Biochemist: The target is thioredoxin from Geodia cydonium: MVNFLKTKADFDQALKDAGDKLVVIDFTASWCGPCQRIAPKYVEMAKEFPDVIFYKVDVDENDETAEAEKIQAMPTFKFYKSGKALSDYVQGANEAGLREKIKKNK

The starting antibody Fv is: VH: QVQLQESGAGLVKPSETLSLTCGVAGGEINIKMFSWIRQPPGKGLEWIGEIIGGETTNYNPSLKSRVTISVDTSKSQFSLKLSSVTAADTAVYYCARARVTEGGLKVLQYWGQGTLVTVSS VL: DIQMTQSPSILSASVGDRVTITCRASQSIKYGVAWYQQKPGKAPTLVIYDNNKLQSGVPSRFSGTESGTEFTLTISSLQPDDFATYYCQQSDPTSYTFGQGTKLEIK

Here is the predicted structure of the unmutated complex.
Amino acid sequence: MVNFLKTKADFDQALKDAGDKLVVIDFTASWCGPCQRIAPKYVEMAKEFPDVIFYKVDVDENDETAEAEKIQAMPTFKFYKSGKALSDYVQGANEAGLREKIKKNK
Amino acid sequence: QVQLQESGAGLVKPSETLSLTCGVAGGEINIKMFSWIRQPPGKGLEWIGEIIGGETTNYNPSLKSRVTISVDTSKSQFSLKLSSVTAADTAVYYCARARVTEGGLKVLQYWGQGTLVTVSS
Amino acid sequence: DIQMTQSPSILSASVGDRVTITCRASQSIKYGVAWYQQKPGKAPTLVIYDNNKLQSGVPSRFSGTESGTEFTLTISSLQPDDFATYYCQQSDPTSYTFGQGTKLEIK
Repeated sequence: MVNFLKTKADFDQALKDAGDKLVVIDFTASWCGPCQRIAPKYVEMAKEFPDVIFYKVDVDENDETAEAEKIQAMPTFKFYKSGKALSDYVQGANEAGLREKIKKNK
Repeated sequence: QVQLQESGAGLVKPSETLSLTCGVAGGEINIKMFSWIRQPPGKGLEWIGEIIGGETTNYNPSLKSRVTISVDTSKSQFSLKLSSVTAADTAVYYCARARVTEGGLKVLQYWGQGTLVTVSS
Repeated sequence: DIQMTQSPSILSASVGDRVTITCRASQSIKYGVAWYQQKPGKAPTLVIYDNNKLQSGVPSRFSGTESGTEFTLTISSLQPDDFATYYCQQSDPTSYTFGQGTKLEIK
């Protein structure tokens, strides 16, 4: 099960708590068809990569974080280490691309 | 902070097209759900339609043949056109931003202040 | 389409009263009900969603219930700020449908 970060404060704290581990965040919405289709695979990846930390942000519920992270399309997967966003990201329900970027950056 | 502001002509002649624009601040328009709602003076609320993710539209079946909702991403605006208006279309028109709740219910969380449009000869 | 019927149309009450507003759906609905408060000259504001969940910033004196096709909004101890018109709303399957409103007036 992958937890939602419900506020900007929760998002910031989660990145701090992760230290130098890779954090993956799925920016999603319940009304987004492609987001919902990849969601089961995202849960599988969380089990496949136990040394990587996985979260979700609902762009409607956590509007402040979505705006601060400049999300323009969904789903978007962003990667973080040591409290900072990495340049790699994945836009769209691209399971293979997401796995590849996780392996690359972990 | 989300802010919504309706604009457009306050007076429209019968048989013409009512045209309104909603400016959106405080969020990316293509990753949100938006609606138009109207309220005739002294009457209740009527949902007109929605645009979801900047692409998908759903309209109130009673108005569907006369309604077009569209988005202009570059201006952070979405618009309402209601054709062939009559006096029955006189109302305060609101734009709103929606969300889907944990229970699956669509709710209108943020509203513009509303603009009165009068249909009169 | 699903119709939402509110009662009463007008409710007169005093500060401190317990008041209840009822909304009935014309058939079973899948997603539950929201309640909105509207003051004169202002846009509606969301009070309750999913039948009984309080929107952020809404006082705990507001509550909601659901039983079959009947939905209620209750204010346990009416305050001056609560005099307004209240609307219920559902969205099954895609269209929003509002009740006709209940005007809550000072007695």

Structural biologist: All complex structures and effects on binding here are predicted, not measured.

Biochemist: Numbering sequentially along the heavy (HC) and light (LC) chains, what does HC Arg97Asn do?

Structural biologist: HC Arg97, in CDR-H3, forms a salt bridge with target Asp63. The variant is expected to be a weaker binder than the start. Its placement is uncertain, but short, neutral asparagine cannot replace that charge pairing.

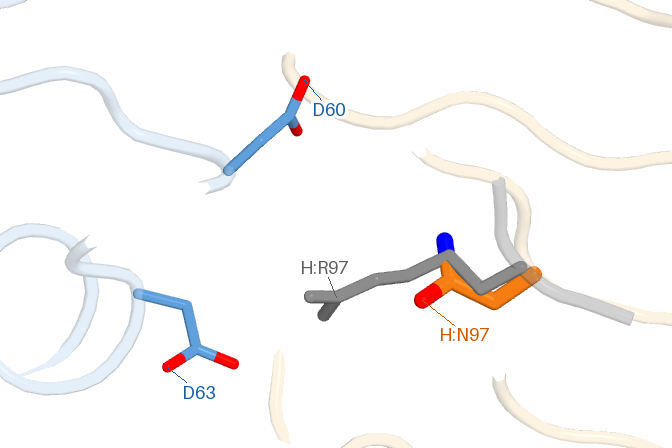
HC Arg97Asn, with the old side chain gray, the new one orange, and target Asp60 and Asp63 blue. In every panel, a dashed line is a polar contact in that particular model; a bond that most other predictions lack is treated as absent in the text.

Biochemist: What about HC Ile31Phe, in CDR-H1?

Structural biologist: The isoleucine nestles against target Val59, Ile71, Gln72, Ala73 and Met74. With phenylalanine, a much weaker binder is expected. No reliable arrangement emerges, though the ring is probably too bulky for this largely nonpolar patch.

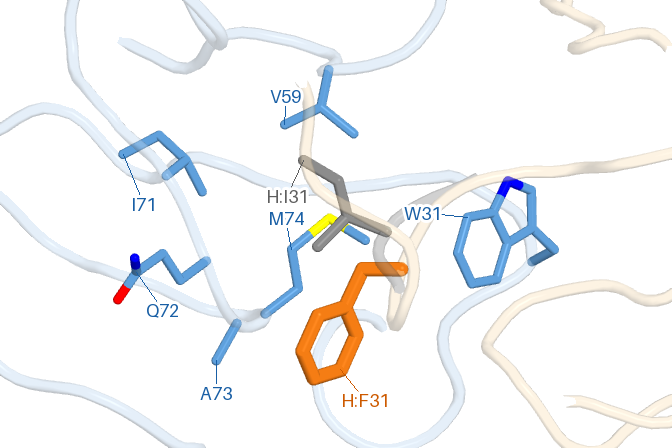
HC Ile31Phe among target Trp31, Val59 and Ile71 through Met74.

Biochemist: And HC Gly26Thr, Ile52Leu and Arg97Ser together?

Structural biologist: HC Gly26 in CDR-H1 grazes target Asp63 and Glu67, HC Ile52 in CDR-H2 rests on target Trp31, and HC Arg97 pairs with target Asp63. This combination is expected to be a weaker binder, and its contacts are unclear. Losing the salt bridge again is a plausible cause, but the three effects cannot be separated.

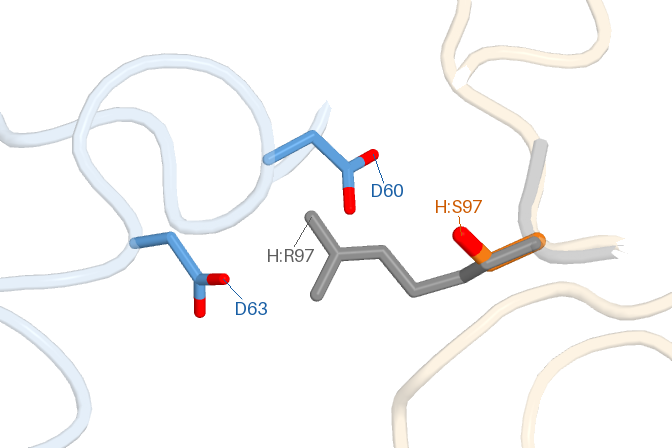
HC Arg97Ser near target Asp60 and Asp63, with the variant overlaid on the earlier design's pose.

Biochemist: How does HC Ala98Ser fare?

Structural biologist: This CDR-H3 alanine only brushes target Asp60. The variant is expected to bind about as well, so the start remains the incumbent. Serine keeps the same marginal contact, and its hydroxyl apparently adds little.

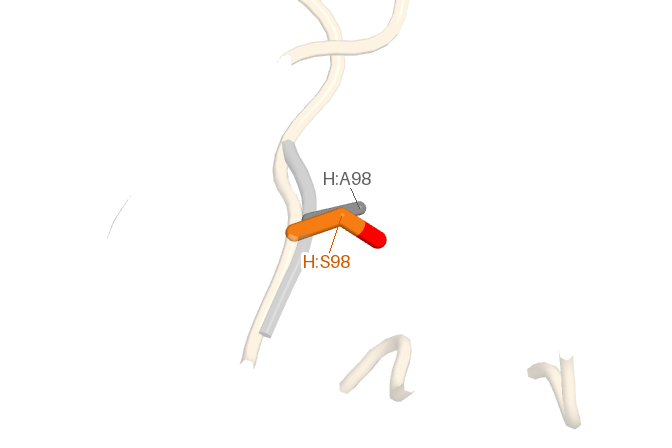
HC Ala98Ser, with no target residue close enough to draw.

Biochemist: What happens with HC Ile31Leu?

Structural biologist: That replaces the isoleucine lying against target Val59 and Ile71 through Met74. A weaker binder is expected, with no dependable placement. Leucine has the same size but branches farther from the backbone, suggesting that this patch selects for shape as well as hydrophobicity.

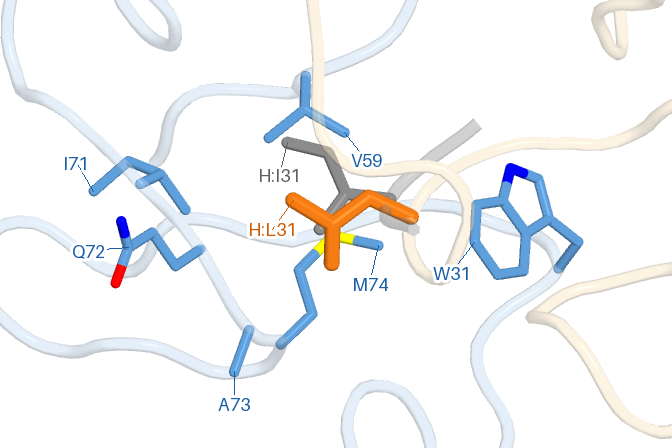
HC Ile31Leu among target Trp31, Val59 and Ile71 through Met74.

Biochemist: And HC Met33Ile?

Structural biologist: The CDR-H1 methionine leans on target Trp31. This variant is expected to be a stronger binder and becomes the incumbent. Isoleucine keeps that contact, while the HC Val100 backbone gains a hydrogen bond to target Asp60. A shorter, less flexible side chain may let the neighboring loop settle closer.

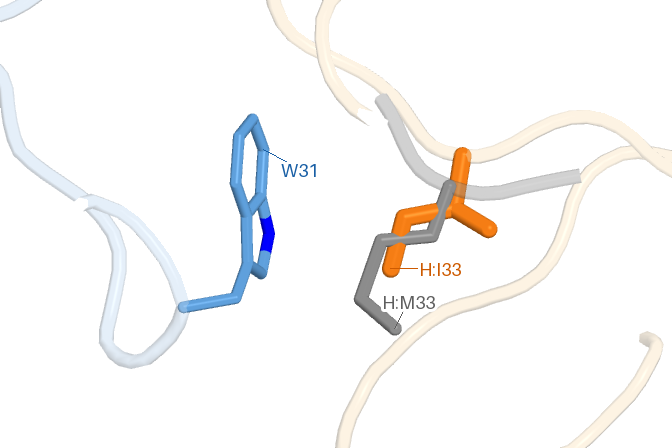
HC Met33Ile beside target Trp31.

Biochemist: What does HC Gly53Tyr do?

Structural biologist: This CDR-H2 glycine lightly touches target Trp31. Against the new incumbent, the variant is expected to be a far weaker binder. Its geometry is unresolved; there may be no room for a ring, or the loop may need glycine's backbone freedom.

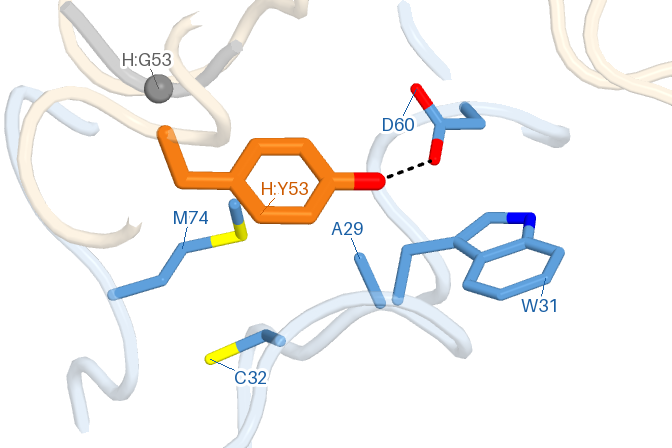
HC Gly53Tyr near target Ala29, Trp31, Cys32, Asp60 and Met74.

Biochemist: How about HC Ala98Arg?

Structural biologist: The alanine sits just within reach of target Asp60. Arginine is expected to make a much weaker binder, and the complex cannot be modelled with confidence. Since serine is tolerated, bulk probably outweighs any attraction to the nearby acid.

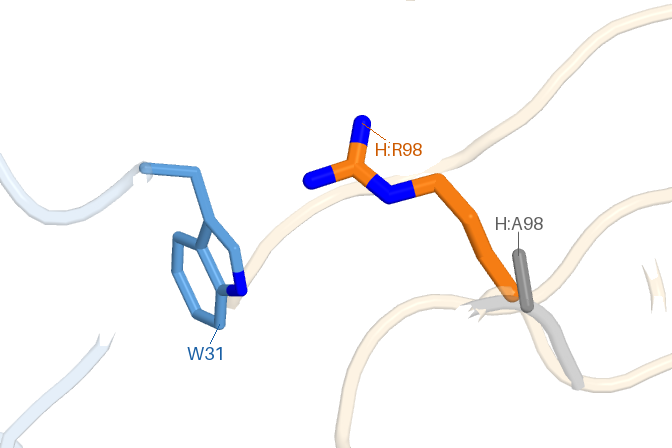
HC Ala98Arg near target Trp31, with the variant overlaid on the earlier design's pose.

Biochemist: And HC Gly53Phe?

Structural biologist: Again the glycine skimming target Trp31 is replaced, and again a far weaker binder is expected, without a trustworthy structure. Tyrosine's hydroxyl therefore seems not to be the issue, leaving the ring or the loss of glycine.

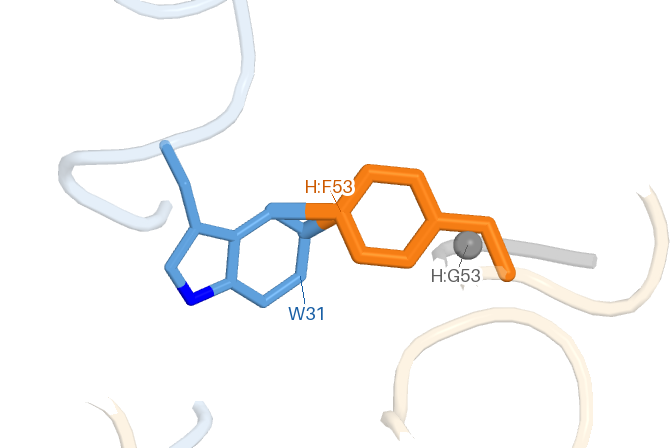
HC Gly53Phe beside target Trp31.

Biochemist: What about HC Glu28Met?

Structural biologist: In the incumbent, this CDR-H1 glutamate makes only glancing contact with target Ile71 and Gln72. The variant is expected to be a stronger binder, so the substitution is kept. Methionine lies against Ala66 and Glu67 on a target helix. Removing a negative charge probably eases the approach to this acidic surface.

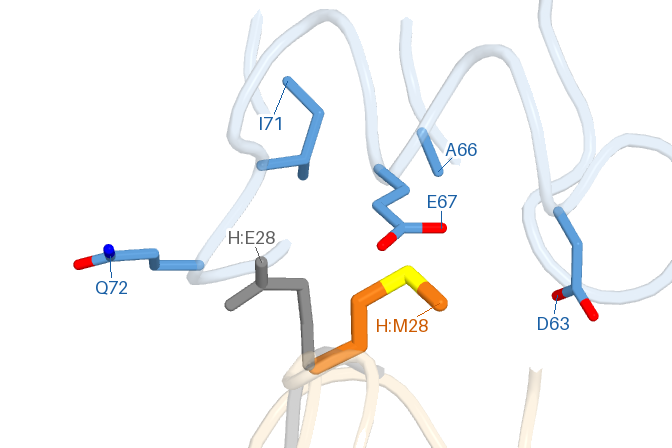
HC Glu28Met with target Asp63, Ala66, Glu67, Ile71 and Gln72.

Biochemist: How does HC Ile33Phe compare?

Structural biologist: The isoleucine sits against target Trp31. Phenylalanine is expected to give a weaker binder, so isoleucine stays. The ring still meets target Trp31, and HC Met28 even adds contact with target Asp63, so the contacts do not explain the decline.

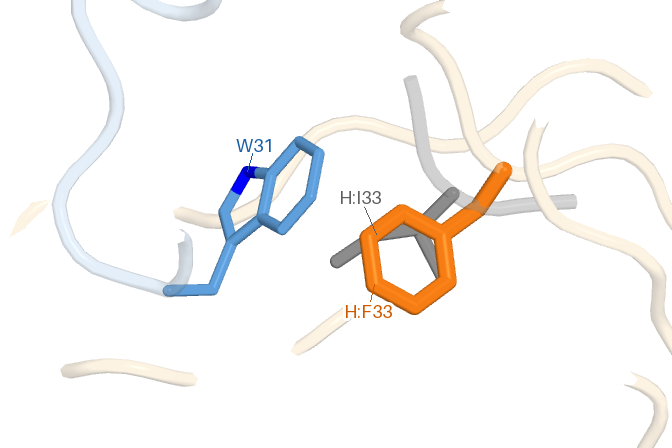
HC Ile33Phe beside target Trp31.

Biochemist: And HC Lys32Tyr?

Structural biologist: This CDR-H1 lysine donates a hydrogen bond to the target Val59 backbone and forms a salt bridge with target Asp63. A stronger binder is expected, and it becomes the incumbent. Tyrosine lies across target Val59, Asp63 and Glu67, hydrogen bonding to Glu67, while HC Met28 trades contact with target Glu67 for Gln72. Broader packing and the new bond seem to outweigh the lysine's interactions.

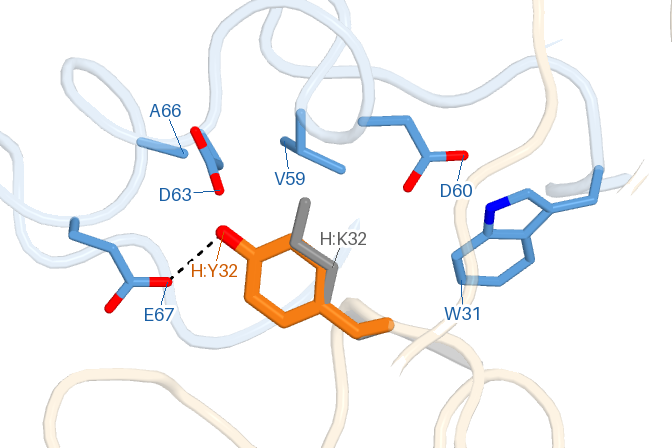
HC Lys32Tyr with target Trp31, Val59, Asp60, Asp63, Ala66 and Glu67.

Biochemist: What happens with HC Tyr110Trp?

Structural biologist: The CDR-H3 tyrosine hydrogen bonds to target Asp63. This variant is expected to be a much weaker binder. Tryptophan scarcely contacts that aspartate and the bond disappears, suggesting that the hydroxyl matters more than aromatic surface.

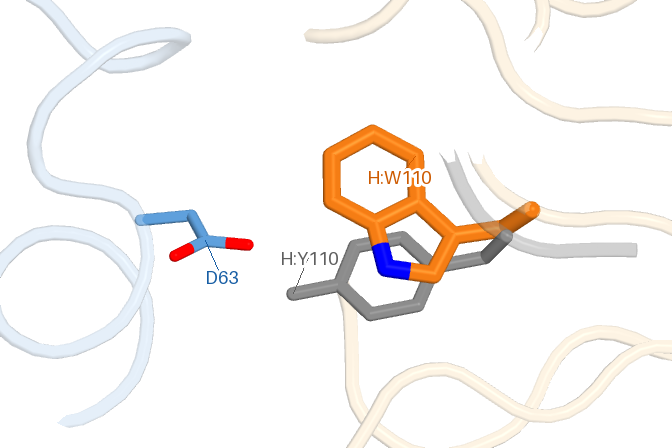
HC Tyr110Trp near target Asp63.

Biochemist: And HC Thr101Asn?

Structural biologist: That CDR-H3 threonine has no consistent target contact. A comparable binder is expected, and the incumbent stands. Asparagine finds no lasting partner either, which likely explains the indifference.

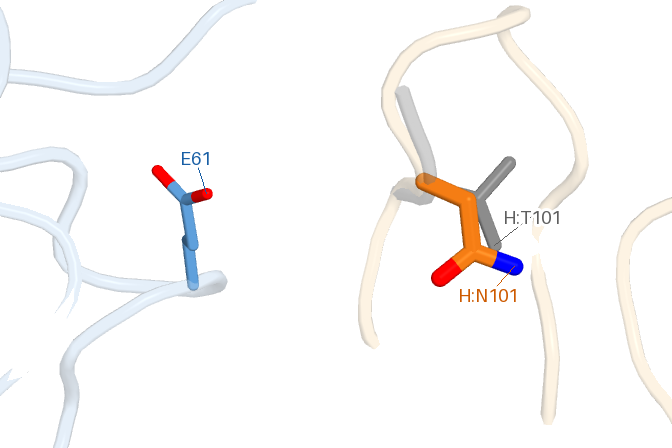
HC Thr101Asn near target Glu61.

Biochemist: What about combining HC Met28Thr, Glu102Arg and Leu105Ser?

Structural biologist: HC Met28 rests on target Gln72. In CDR-H3, HC Glu102 forms a salt bridge with target Lys6 but sits near the like-charged target Glu61, while HC Leu105 makes no regular contact. The variant is expected to be a stronger binder, and all three substitutions are kept.

HC Thr28 hydrogen bonds to target Glu67 through both backbone and side chain. HC Arg102 reverses the charge compromise, pairing with target Glu61 while lying near positive Lys6. HC Ser105 remains unengaged. The new hydrogen bonds and charge pairing may help, but no substitution can be credited alone.

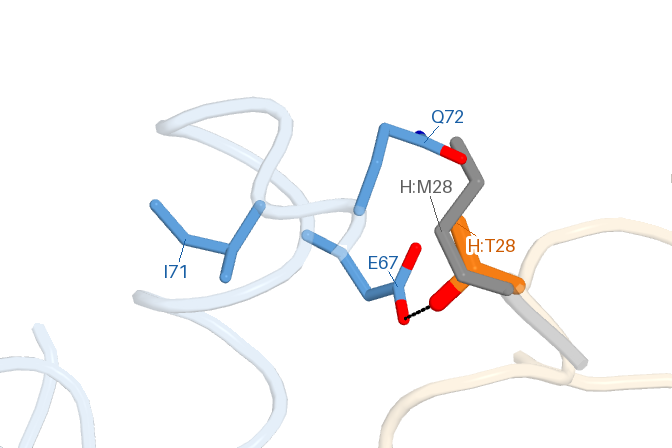
HC Met28Thr with target Glu67, Ile71 and Gln72.

Biochemist: Which design is best overall?

Structural biologist: That variant, which is expected to be a much stronger binder than the start. It carries HC Glu28Thr, Lys32Tyr, Met33Ile, Glu102Arg and Leu105Ser, with LC unchanged: VH: QVQLQESGAGLVKPSETLSLTCGVAGGTINIYIFSWIRQPPGKGLEWIGEIIGGETTNYNPSLKSRVTISVDTSKSQFSLKLSSVTAADTAVYYCARARVTRGGSKVLQYWGQGTLVTVSS VL: DIQMTQSPSILSASVGDRVTITCRASQSIKYGVAWYQQKPGKAPTLVIYDNNKLQSGVPSRFSGTESGTEFTLTISSLQPDDFATYYCQQSDPTSYTFGQGTKLEIK

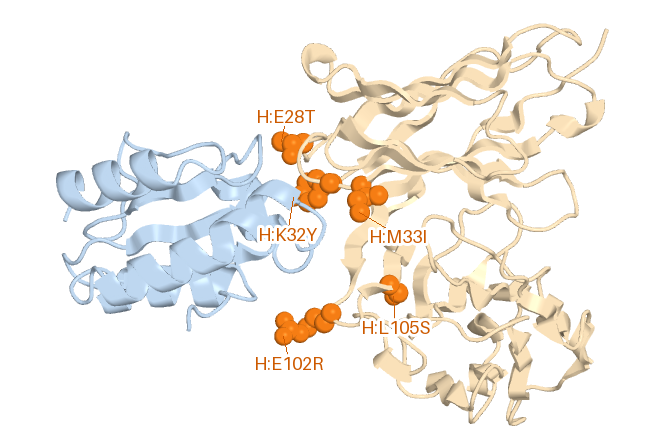
The final complex, with the target pale blue, the binder pale orange, and side chains that differ from the start as orange spheres.

Biochemist: So what does this target want from a binder?

Structural biologist: The predictions favor closely fitted aliphatic side chains on its nonpolar loops: HC Ile31 against target Val59 and Ile71 through Met74, and HC Ile33, Ile52 and Val100 around target Trp31.

Its acidic residues favor hydrogen bond donors and well-placed positive charges. HC Arg97 and Tyr110 engage target Asp63, HC Thr28 and Tyr32 bond to target Glu67, HC Arg99 and the Val100 backbone meet target Asp60, and HC Arg102 pairs with target Glu61.

The predictions argue for keeping HC Gly53, Arg97 and Tyr110, and a small residue at HC position 98. They disfavor phenylalanine at HC positions 31 and 33, glutamate at HC position 28, and even leucine in place of HC Ile31.